# Editing a nanobody against a Lactococcus helix-turn-helix regulator

Target, a helix-turn-helix transcriptional regulator from Lactococcus: MHKNRLKEIRLEKGLTQKQLAQSLEVSPQMVLSWEKGLRNPKESTLEKIANALDVPVDYLTGKIYQIDLTVYEPSEDDIRAVKELIDNYFKKRKK

Starting nanobody: EVQLVESGGGVVQPGGSLRLSCVASRINFGLSSMAWYRQTPGNQRDWLATILPRNNKFYADSVKGRFTVSRDNAKNTVYLQMNSLRPEDTALYYCRDNYGGYWGQGTLVTVSS

Computed backbone of the complex, before any changes:
Amino acid sequence: MHKNRLKEIRLEKGLTQKQLAQSLEVSPQMVLSWEKGLRNPKESTLEKIANALDVPVDYLTGKIYQIDLTVYEPSEDDIRAVKELIDNYFKKRKK
Amino acid sequence: EVQLVESGGGVVQPGGSLRLSCVASRINFGLSSMAWYRQTPGNQRDWLATILPRNNKFYADSVKGRFTVSRDNAKNTVYLQMNSLRPEDTALYYCRDNYGGYWGQGTLVTVSS
């Protein structure tokens, strides 16, 4: 089971395969091959990709998911409330 | 409603410099990947640069080394510093909010002798 999120994250950042490839100094075909799972980037290449896209490597490889709340300037109470909303959503979804 | 307002365009001689600004309102600017494009009549918009929320930068080969994108998240503003301008840089310049897919109205840059 191949679990990389490169295409999803690239599109979330508003980049084409060509634009990302230029930054990484690789061909657009190489980016496509990574996204399709036809080639597996080495760990050092994964770190370069993650740094270019400004995400943790574990987010890129699907080991974690993150939500950045910084733009909302949350209080401690806001963060607690959001955690409860998240917990309640996944609790109900599983049923 | 979302607004992206470009400014700083004008007429400049070859070899000159201009700094464009794009002020965003009513978007989640801190989440947004912002980009600059330009368009000449009869052509598609050309991508120039993209800047991520934490200042990672991407450039088209045609402008790398001459143009610099930057952002000020406190002011909801993205900038394009254009140096060593050439007549071929004459175009209508647009900023784009890649998160929401919104475009500004554009600011005209004319490079002529």

The site spanned target helices and loops around Lys13 to Ser23, Asn51 to Asp54, and Asp68 to Glu73. The binder's CDR2 loop made most of the contacts, while CDR1 reached target Lys13 and Val71, and CDR3 met target Gly14. Numbering ran sequentially along each chain, without an antibody scheme.

All structures and binding effects were computed from modelled interfaces, and none was measured. Each mutant carried binder edits made to the incumbent, the best design so far, and was compared with it.

## CDR2 at the end of a target helix

Mutant 1 combined asparagine 28 to aspartate, arginine 54 to lysine and asparagine 56 to glycine. Asn28 had grazed target Val71 and Tyr72, Arg54 had salt-bridged target Asp54 and Asp68, and Asn56 had hydrogen-bonded to the target backbone at Asn51 and Ala52. With these edits introduced, the predicted verdict for binding was impairment. No reliable pose emerged, and no single edit could be blamed.

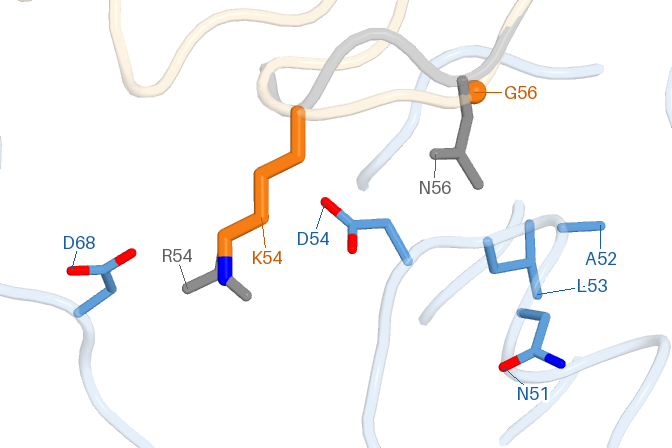
Arginine 54 to lysine and asparagine 56 to glycine, laid onto the earlier pose near target Asn51, Asp54 and Asp68, with old side chains gray, new ones orange and target residues blue. These views use one predicted model apiece and draw its polar contacts as dashes; the description keeps to bonds found in a majority of the models.

Mutant 2 carried asparagine 28 to proline, phenylalanine 58 to tyrosine and asparagine 98 to arginine. Asn28 had brushed target Val71 and Tyr72, Phe58 had rested against target Leu15, Ser23 and Ala52, and Asn98 against target Gly14. The computed outcome for engagement of the target was a loss. The binder's placement was uncertain, leaving the cause open.

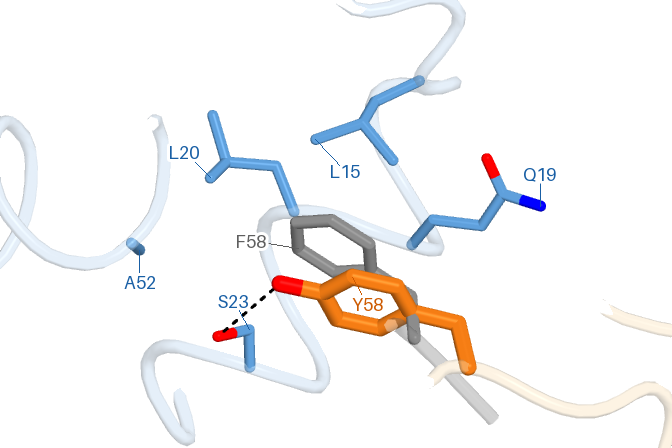
Phenylalanine 58 to tyrosine, near target Leu15, Ser23 and Ala52.

Mutant 3 changed arginine 54 to lysine, asparagine 56 to tyrosine and phenylalanine 58 to leucine. The originals had met the target's aspartates, its Asn51 and Ala52 backbone, and its Leu15 patch, respectively. Predicted affinity annotation (all three edits): decline from the incumbent. No dependable contacts were available to explain it.

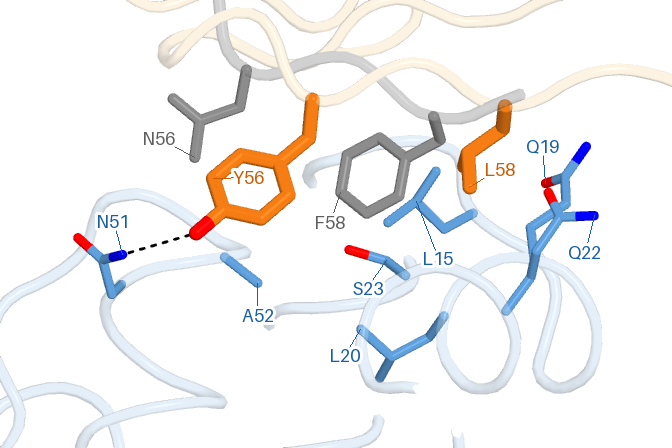
Phenylalanine 58 to leucine and asparagine 56 to tyrosine, near target Leu15, Ser23 and Asn51.

Mutant 4 changed only asparagine 56 to glutamine, lengthening the amide side chain that had bonded to target Asn51 and Ala52. With glutamine in place, the modelled verdict for binding was impairment. The pose was unresolved, but the extra methylene may have carried the amide past its backbone partners.

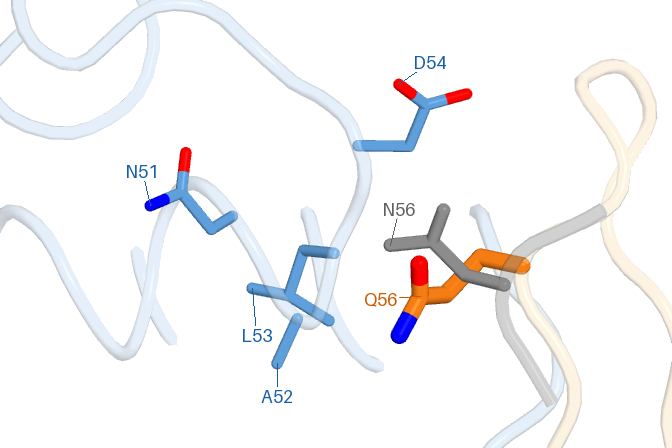
Asparagine 56 to glutamine, beside target Asn51 and Ala52.

Mutant 5 took asparagine 56 to threonine at the same backbone contact. The predicted outcome for target engagement was a loss. No convincing pose formed. Helix ends often expose backbone carbonyls, and threonine's shorter, branched side chain perhaps reached these less well.

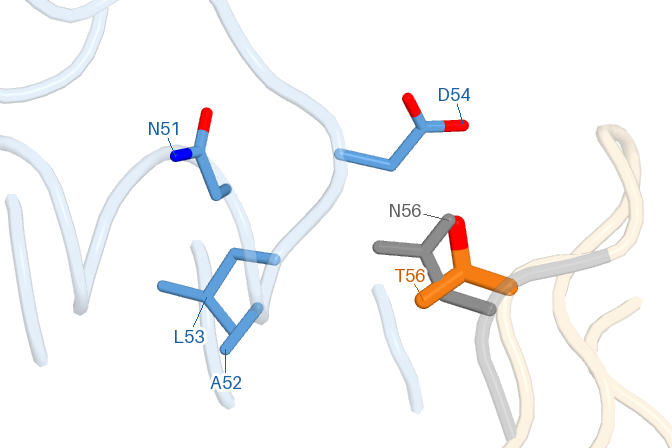
Asparagine 56 to threonine, beside target Asn51 and Ala52.

## The CDR1 edge and neighbouring CDR2 contacts

Mutant 6 changed leucine 31 to proline, where Leu31 had leaned on target Val71. Predicted affinity annotation (proline 31): improvement over the incumbent. Pro31 only skimmed target Val71 and Glu73, so contacts did not explain the gain. Its ring may have restricted CDR1 to a favourable shape. The edit was carried forward.

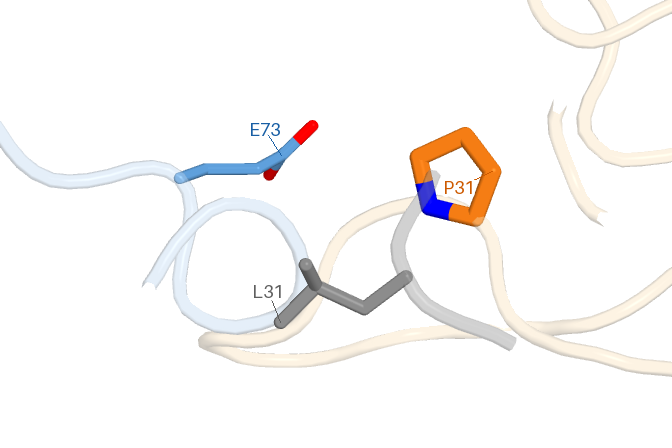
Leucine 31 to proline near target Glu73, with the old binder laid onto the new pose.

Mutant 7 combined phenylalanine 29 to isoleucine, serine 33 to aspartate and asparagine 56 to tyrosine. Phe29 had lightly touched target Val71 through Glu73, while Ser33 had bonded to the target backbone at Lys13, and Asn56 at Asn51 and Ala52. With this set introduced, the computed verdict for binding was severe impairment. No pose was trustworthy. Disrupting separate backbone anchors together was a plausible cause.

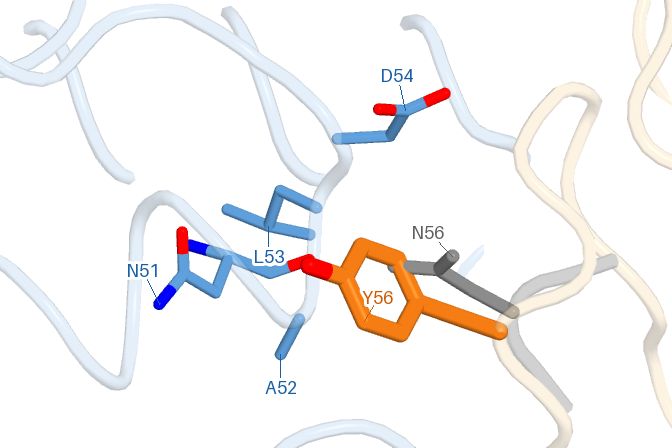
Asparagine 56 to tyrosine, laid onto the earlier pose near target Asn51 and Ala52.

Mutant 8 isolated asparagine 56 to glycine, removing the side chain beside target Asn51 and Ala52. The modelled outcome for engagement was a loss. The binder could not be placed confidently, and in this background it apparently relied on the amide's hydrogen bonds.

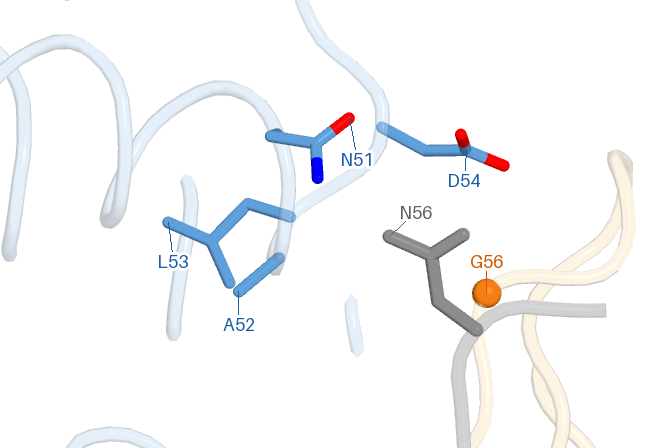
Asparagine 56 to glycine, beside target Asn51 through Asp54.

Mutant 9 carried proline 31 to methionine, arginine 54 to asparagine and asparagine 56 to lysine. Pro31 had skimmed target Val71 and Glu73, Arg54 had paired with target Asp54, and Asn56 had held the target backbone. Predicted affinity annotation (all three edits): steep decline from the incumbent. The geometry was unresolved, though losing arginine's charge pairing may have contributed.

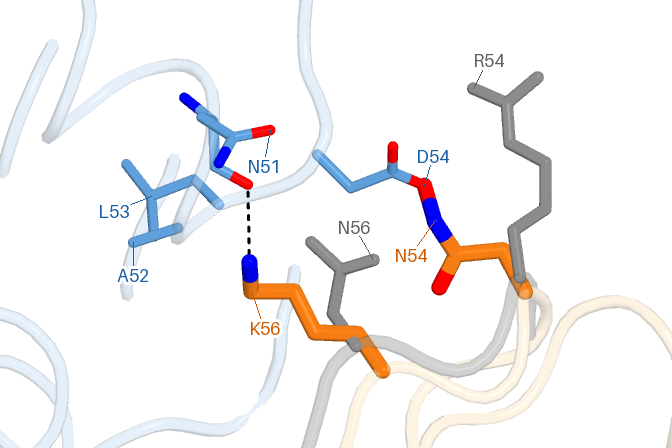
Asparagine 56 to lysine and arginine 54 to asparagine, near target Asn51 through Asp54.

Mutant 10 changed asparagine 28 to isoleucine, leucine 52 to threonine and asparagine 56 to tyrosine. Asn28 had grazed target Val71 and Tyr72, Leu52 had nestled against target Lys13 and Leu53, and Asn56 had bonded to the helix end. With these in place, the expected verdict for binding was severe impairment. No credible pose emerged. Smaller, more polar threonine might have weakened the hydrophobic contact, but it was not tested alone.

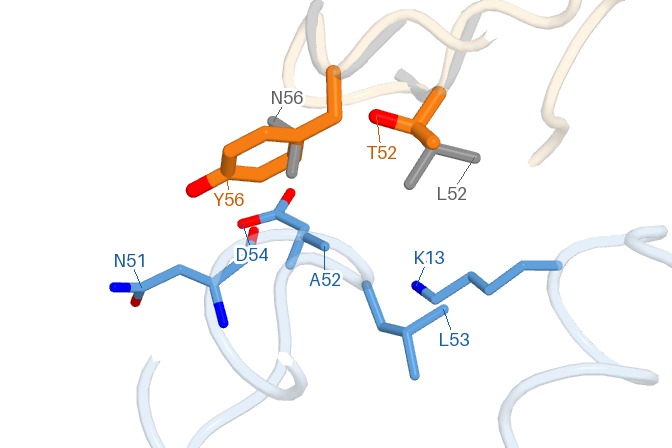
Asparagine 56 to tyrosine and leucine 52 to threonine, laid onto the earlier pose near target Lys13, Asn51 and Leu53.

Mutant 11 changed asparagine 56 to aspartate, again facing the backbone of target Asn51 and Ala52. The predicted outcome for engagement was a large loss. Although the pose was uncertain, chemistry suggested a reason: aspartate kept asparagine's shape but lacked its hydrogen-bond donor, and would have brought negative charge near the carbonyls and target Asp54.

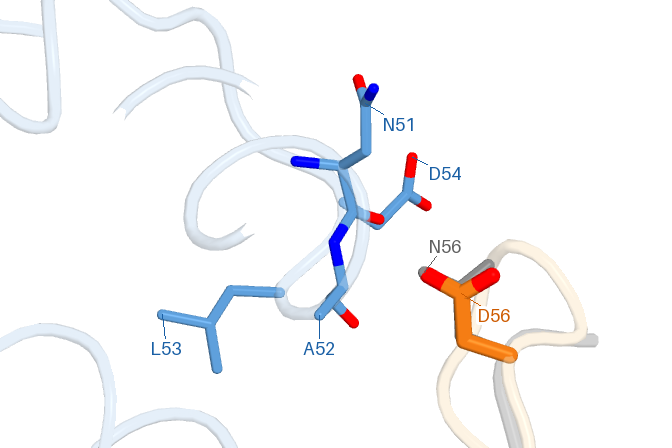
Asparagine 56 to aspartate, laid onto the earlier pose near target Asn51, Ala52 and Asp54.

## The target's Ser23 patch and aspartates

Mutant 12 changed phenylalanine 58 to histidine. In the incumbent, Phe58 had lain against target Leu15 and Ser23. Computed affinity annotation (histidine 58): improvement over the incumbent. His58 contacted target Leu15, Ser23 and Ala52, adding hydrogen bonds to Ser23 and the Ala52 backbone. A polar ring seemed to suit this partly polar patch. Binder Asn56 gave up its own bond to target Ala52 and settled against target Asp54, Pro31 closed onto target Val71, and the backbone of binder Asp61 bonded to target Gln22. This mutant became the incumbent.

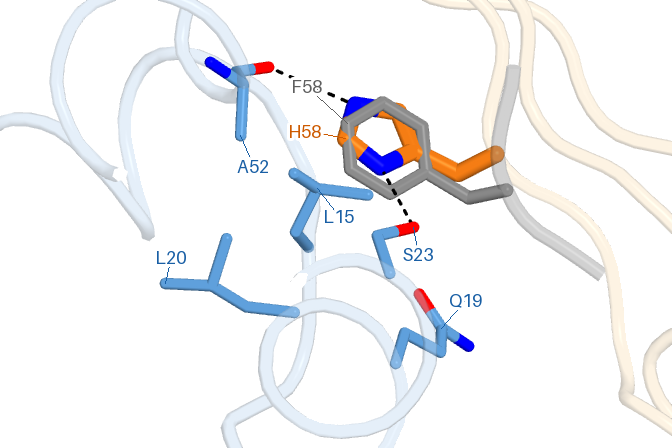
Phenylalanine 58 to histidine, among target Leu15, Ser23 and Ala52.

Mutant 13 changed arginine 54 to alanine, where Arg54 had salt-bridged target Asp54 and Asp68. With alanine introduced, the predicted verdict for binding was severe impairment. Ala54 still touched target Asp54, but the salt bridges vanished, probably the main cost. Binder Pro31 also lost its packing against target Val71 and Tyr72, while binder Tyr99 gained contact with target Lys13.

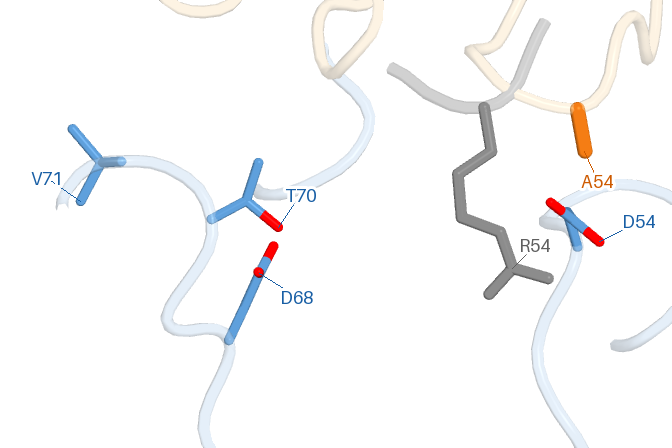
Arginine 54 to alanine, near target Asp54 and Asp68.

Mutant 14 took arginine 54 to lysine at the same target aspartates. The modelled outcome for engagement was a loss, milder than with alanine. Lys54 touched target Asp54 but salt-bridged only target Asp68. Positive charge apparently supplied part of the benefit, with arginine's broad guanidinium group fitting better than a compact amine.

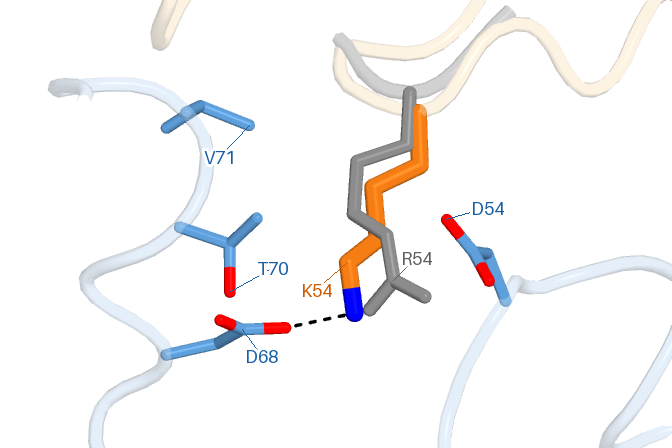
Arginine 54 to lysine, near target Asp54, Asp68 and Thr70.

Mutant 15 combined glycine 30 to tyrosine, arginine 54 to methionine and asparagine 98 to glycine. Gly30 had brushed target Val71, Arg54 had bridged the target aspartates, and Asn98 had bonded to the backbone of target Gly14. Predicted affinity annotation (all three edits): steep decline from the incumbent. No reliable pose remained. Losing the charge echoed the alanine mutant, though the other edits could have contributed.

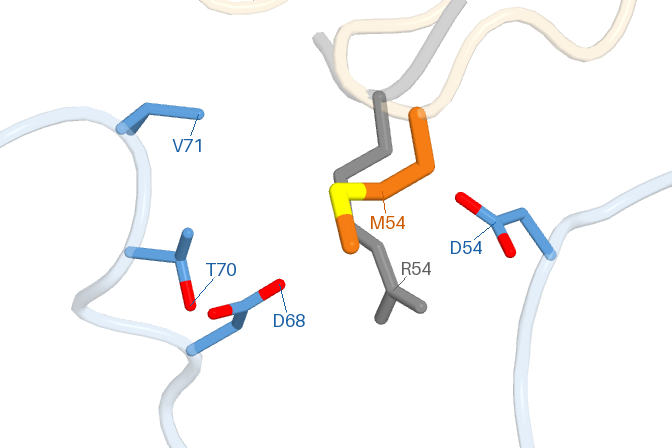
Arginine 54 to methionine, near target Asp54 and Asp68.

## Around binder positions 56 and 58

Mutant 16 carried asparagine 56 to glycine, lysine 57 to threonine and histidine 58 to phenylalanine. Asn56 had engaged target Asn51 and Asp54, Lys57 had lacked a steady partner, and His58 had bonded to target Ser23 and Ala52. With these introduced, the computed verdict for binding was severe impairment. Placement was uncertain, but removing the polar side chains at both 56 and 58 may have left the helix end unanchored.

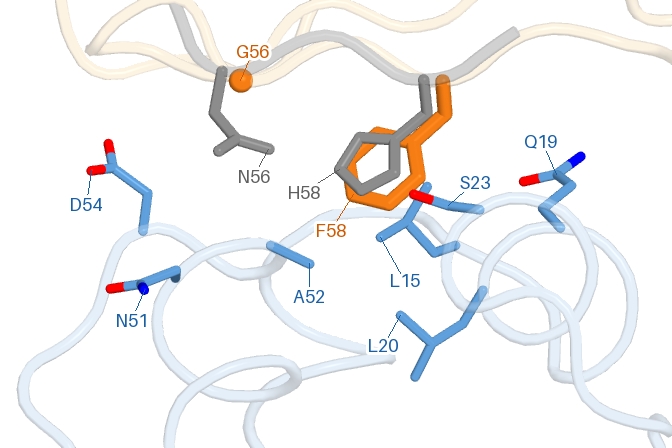
Histidine 58 to phenylalanine and asparagine 56 to glycine, near target Ser23, Asn51 and Ala52.

Mutant 17 repeated asparagine 56 to glycine alone, now alongside His58. Asn56 had bonded to the backbone of target Asn51 and rested on target Asp54. The predicted outcome for engagement was essentially no change, and the incumbent stayed. The Gly56 backbone bonded to target Asp54, which gained packing from binder Leu52 but lost its salt bridge to binder Arg54. The contrast with mutant 8 suggested that His58, by holding target Ala52, had made the amide dispensable.

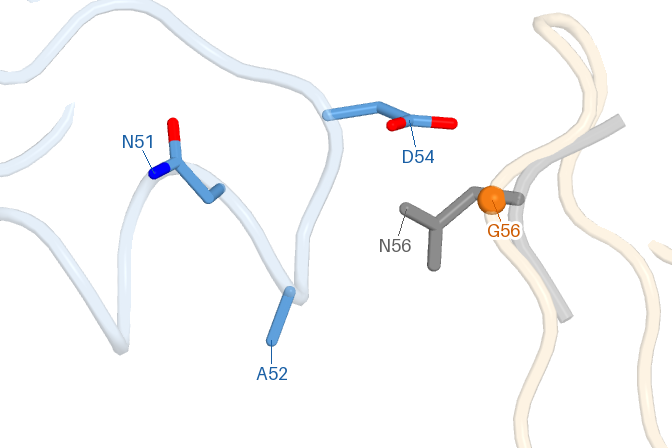
Asparagine 56 to glycine, near target Asn51, Ala52 and Asp54.

Mutant 18 combined asparagine 28 to phenylalanine, asparagine 56 to glycine and asparagine 98 to methionine. Asn28 had made no lasting contact, Asn56 had met target Asn51 and Asp54, and Asn98 had touched and hydrogen-bonded to target Gly14. Modelled affinity annotation (all three edits): improvement over the incumbent. Gly56 reproduced the rearrangement around target Asp54, Met98 lay against target Gly14 without the hydrogen bond, and Phe28 found no steady partner. Since glycine alone had been neutral, the gain presumably involved Phe28, Met98 or the combination, but the contacts did not explain it. All three edits were kept.

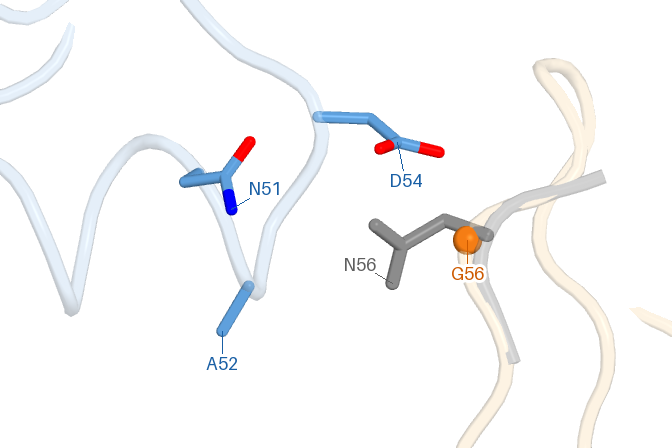
Asparagine 56 to glycine, beside target Asn51, Ala52 and Asp54.

Mutant 19 changed histidine 58 to isoleucine. His58 had sat against target Leu15 and bonded to target Ser23 and Ala52. With isoleucine introduced, the predicted verdict for binding was severe impairment. Ile58 still touched target Leu15 and Ser23 but made no hydrogen bonds. Binder Leu52 and Gly56 lost their hold on target Asp54, and binder Asp61 traded its backbone bond to target Gln22 for a side-chain one. Hydrophobic contact alone seemed insufficient to seat the loop.

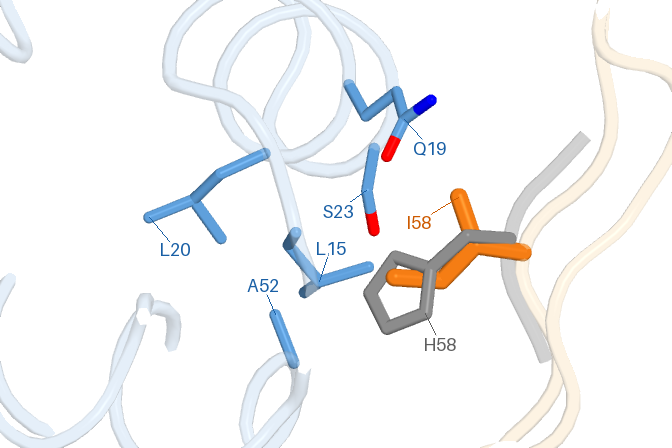
Histidine 58 to isoleucine, among target Leu15, Ser23 and Ala52.

## The whole interface

The best design overall was mutant 18: EVQLVESGGGVVQPGGSLRLSCVASRIFFGPSSMAWYRQTPGNQRDWLATILPRNGKHYADSVKGRFTVSRDNAKNTVYLQMNSLRPEDTALYYCRDMYGGYWGQGTLVTVSS

It differed from the start by Phe28, Pro31, Gly56, His58 and Met98. Its predicted binding was far better than the starting nanobody's, with moderate confidence in the modelled interface.

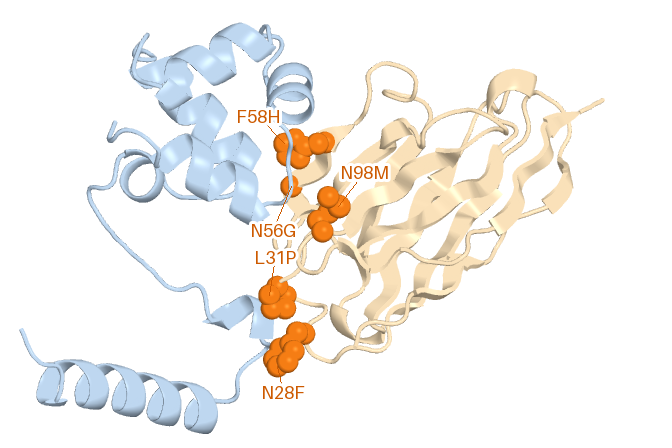
The final complex, with the target pale blue, the binder pale orange and side chains that differ from the start as orange spheres.

The predictions favoured an interface carried by CDR2. Binder position 54 did best with arginine facing the target's acidic patch, where it finally salt-bridged Asp68, touched Asp54 and hydrogen-bonded to Thr70. Position 58 did best with histidine, whose ring could both cover target Leu15 and bond to target Ser23 and Ala52. Position 56 preferred asparagine alongside Phe58, but accepted glycine alongside His58.

Around that core, proline was favoured over leucine at binder position 31, near target Val71 and Tyr72. Binder Ser33 and Leu52 stayed on target Lys13, Trp47 on target Gln19 and Thr50 on target Leu15, though none was tested alone. The predictions argued against shortening or neutralising binder position 54, against a purely hydrophobic side chain at 58, and against glutamine, threonine or especially aspartate at 56.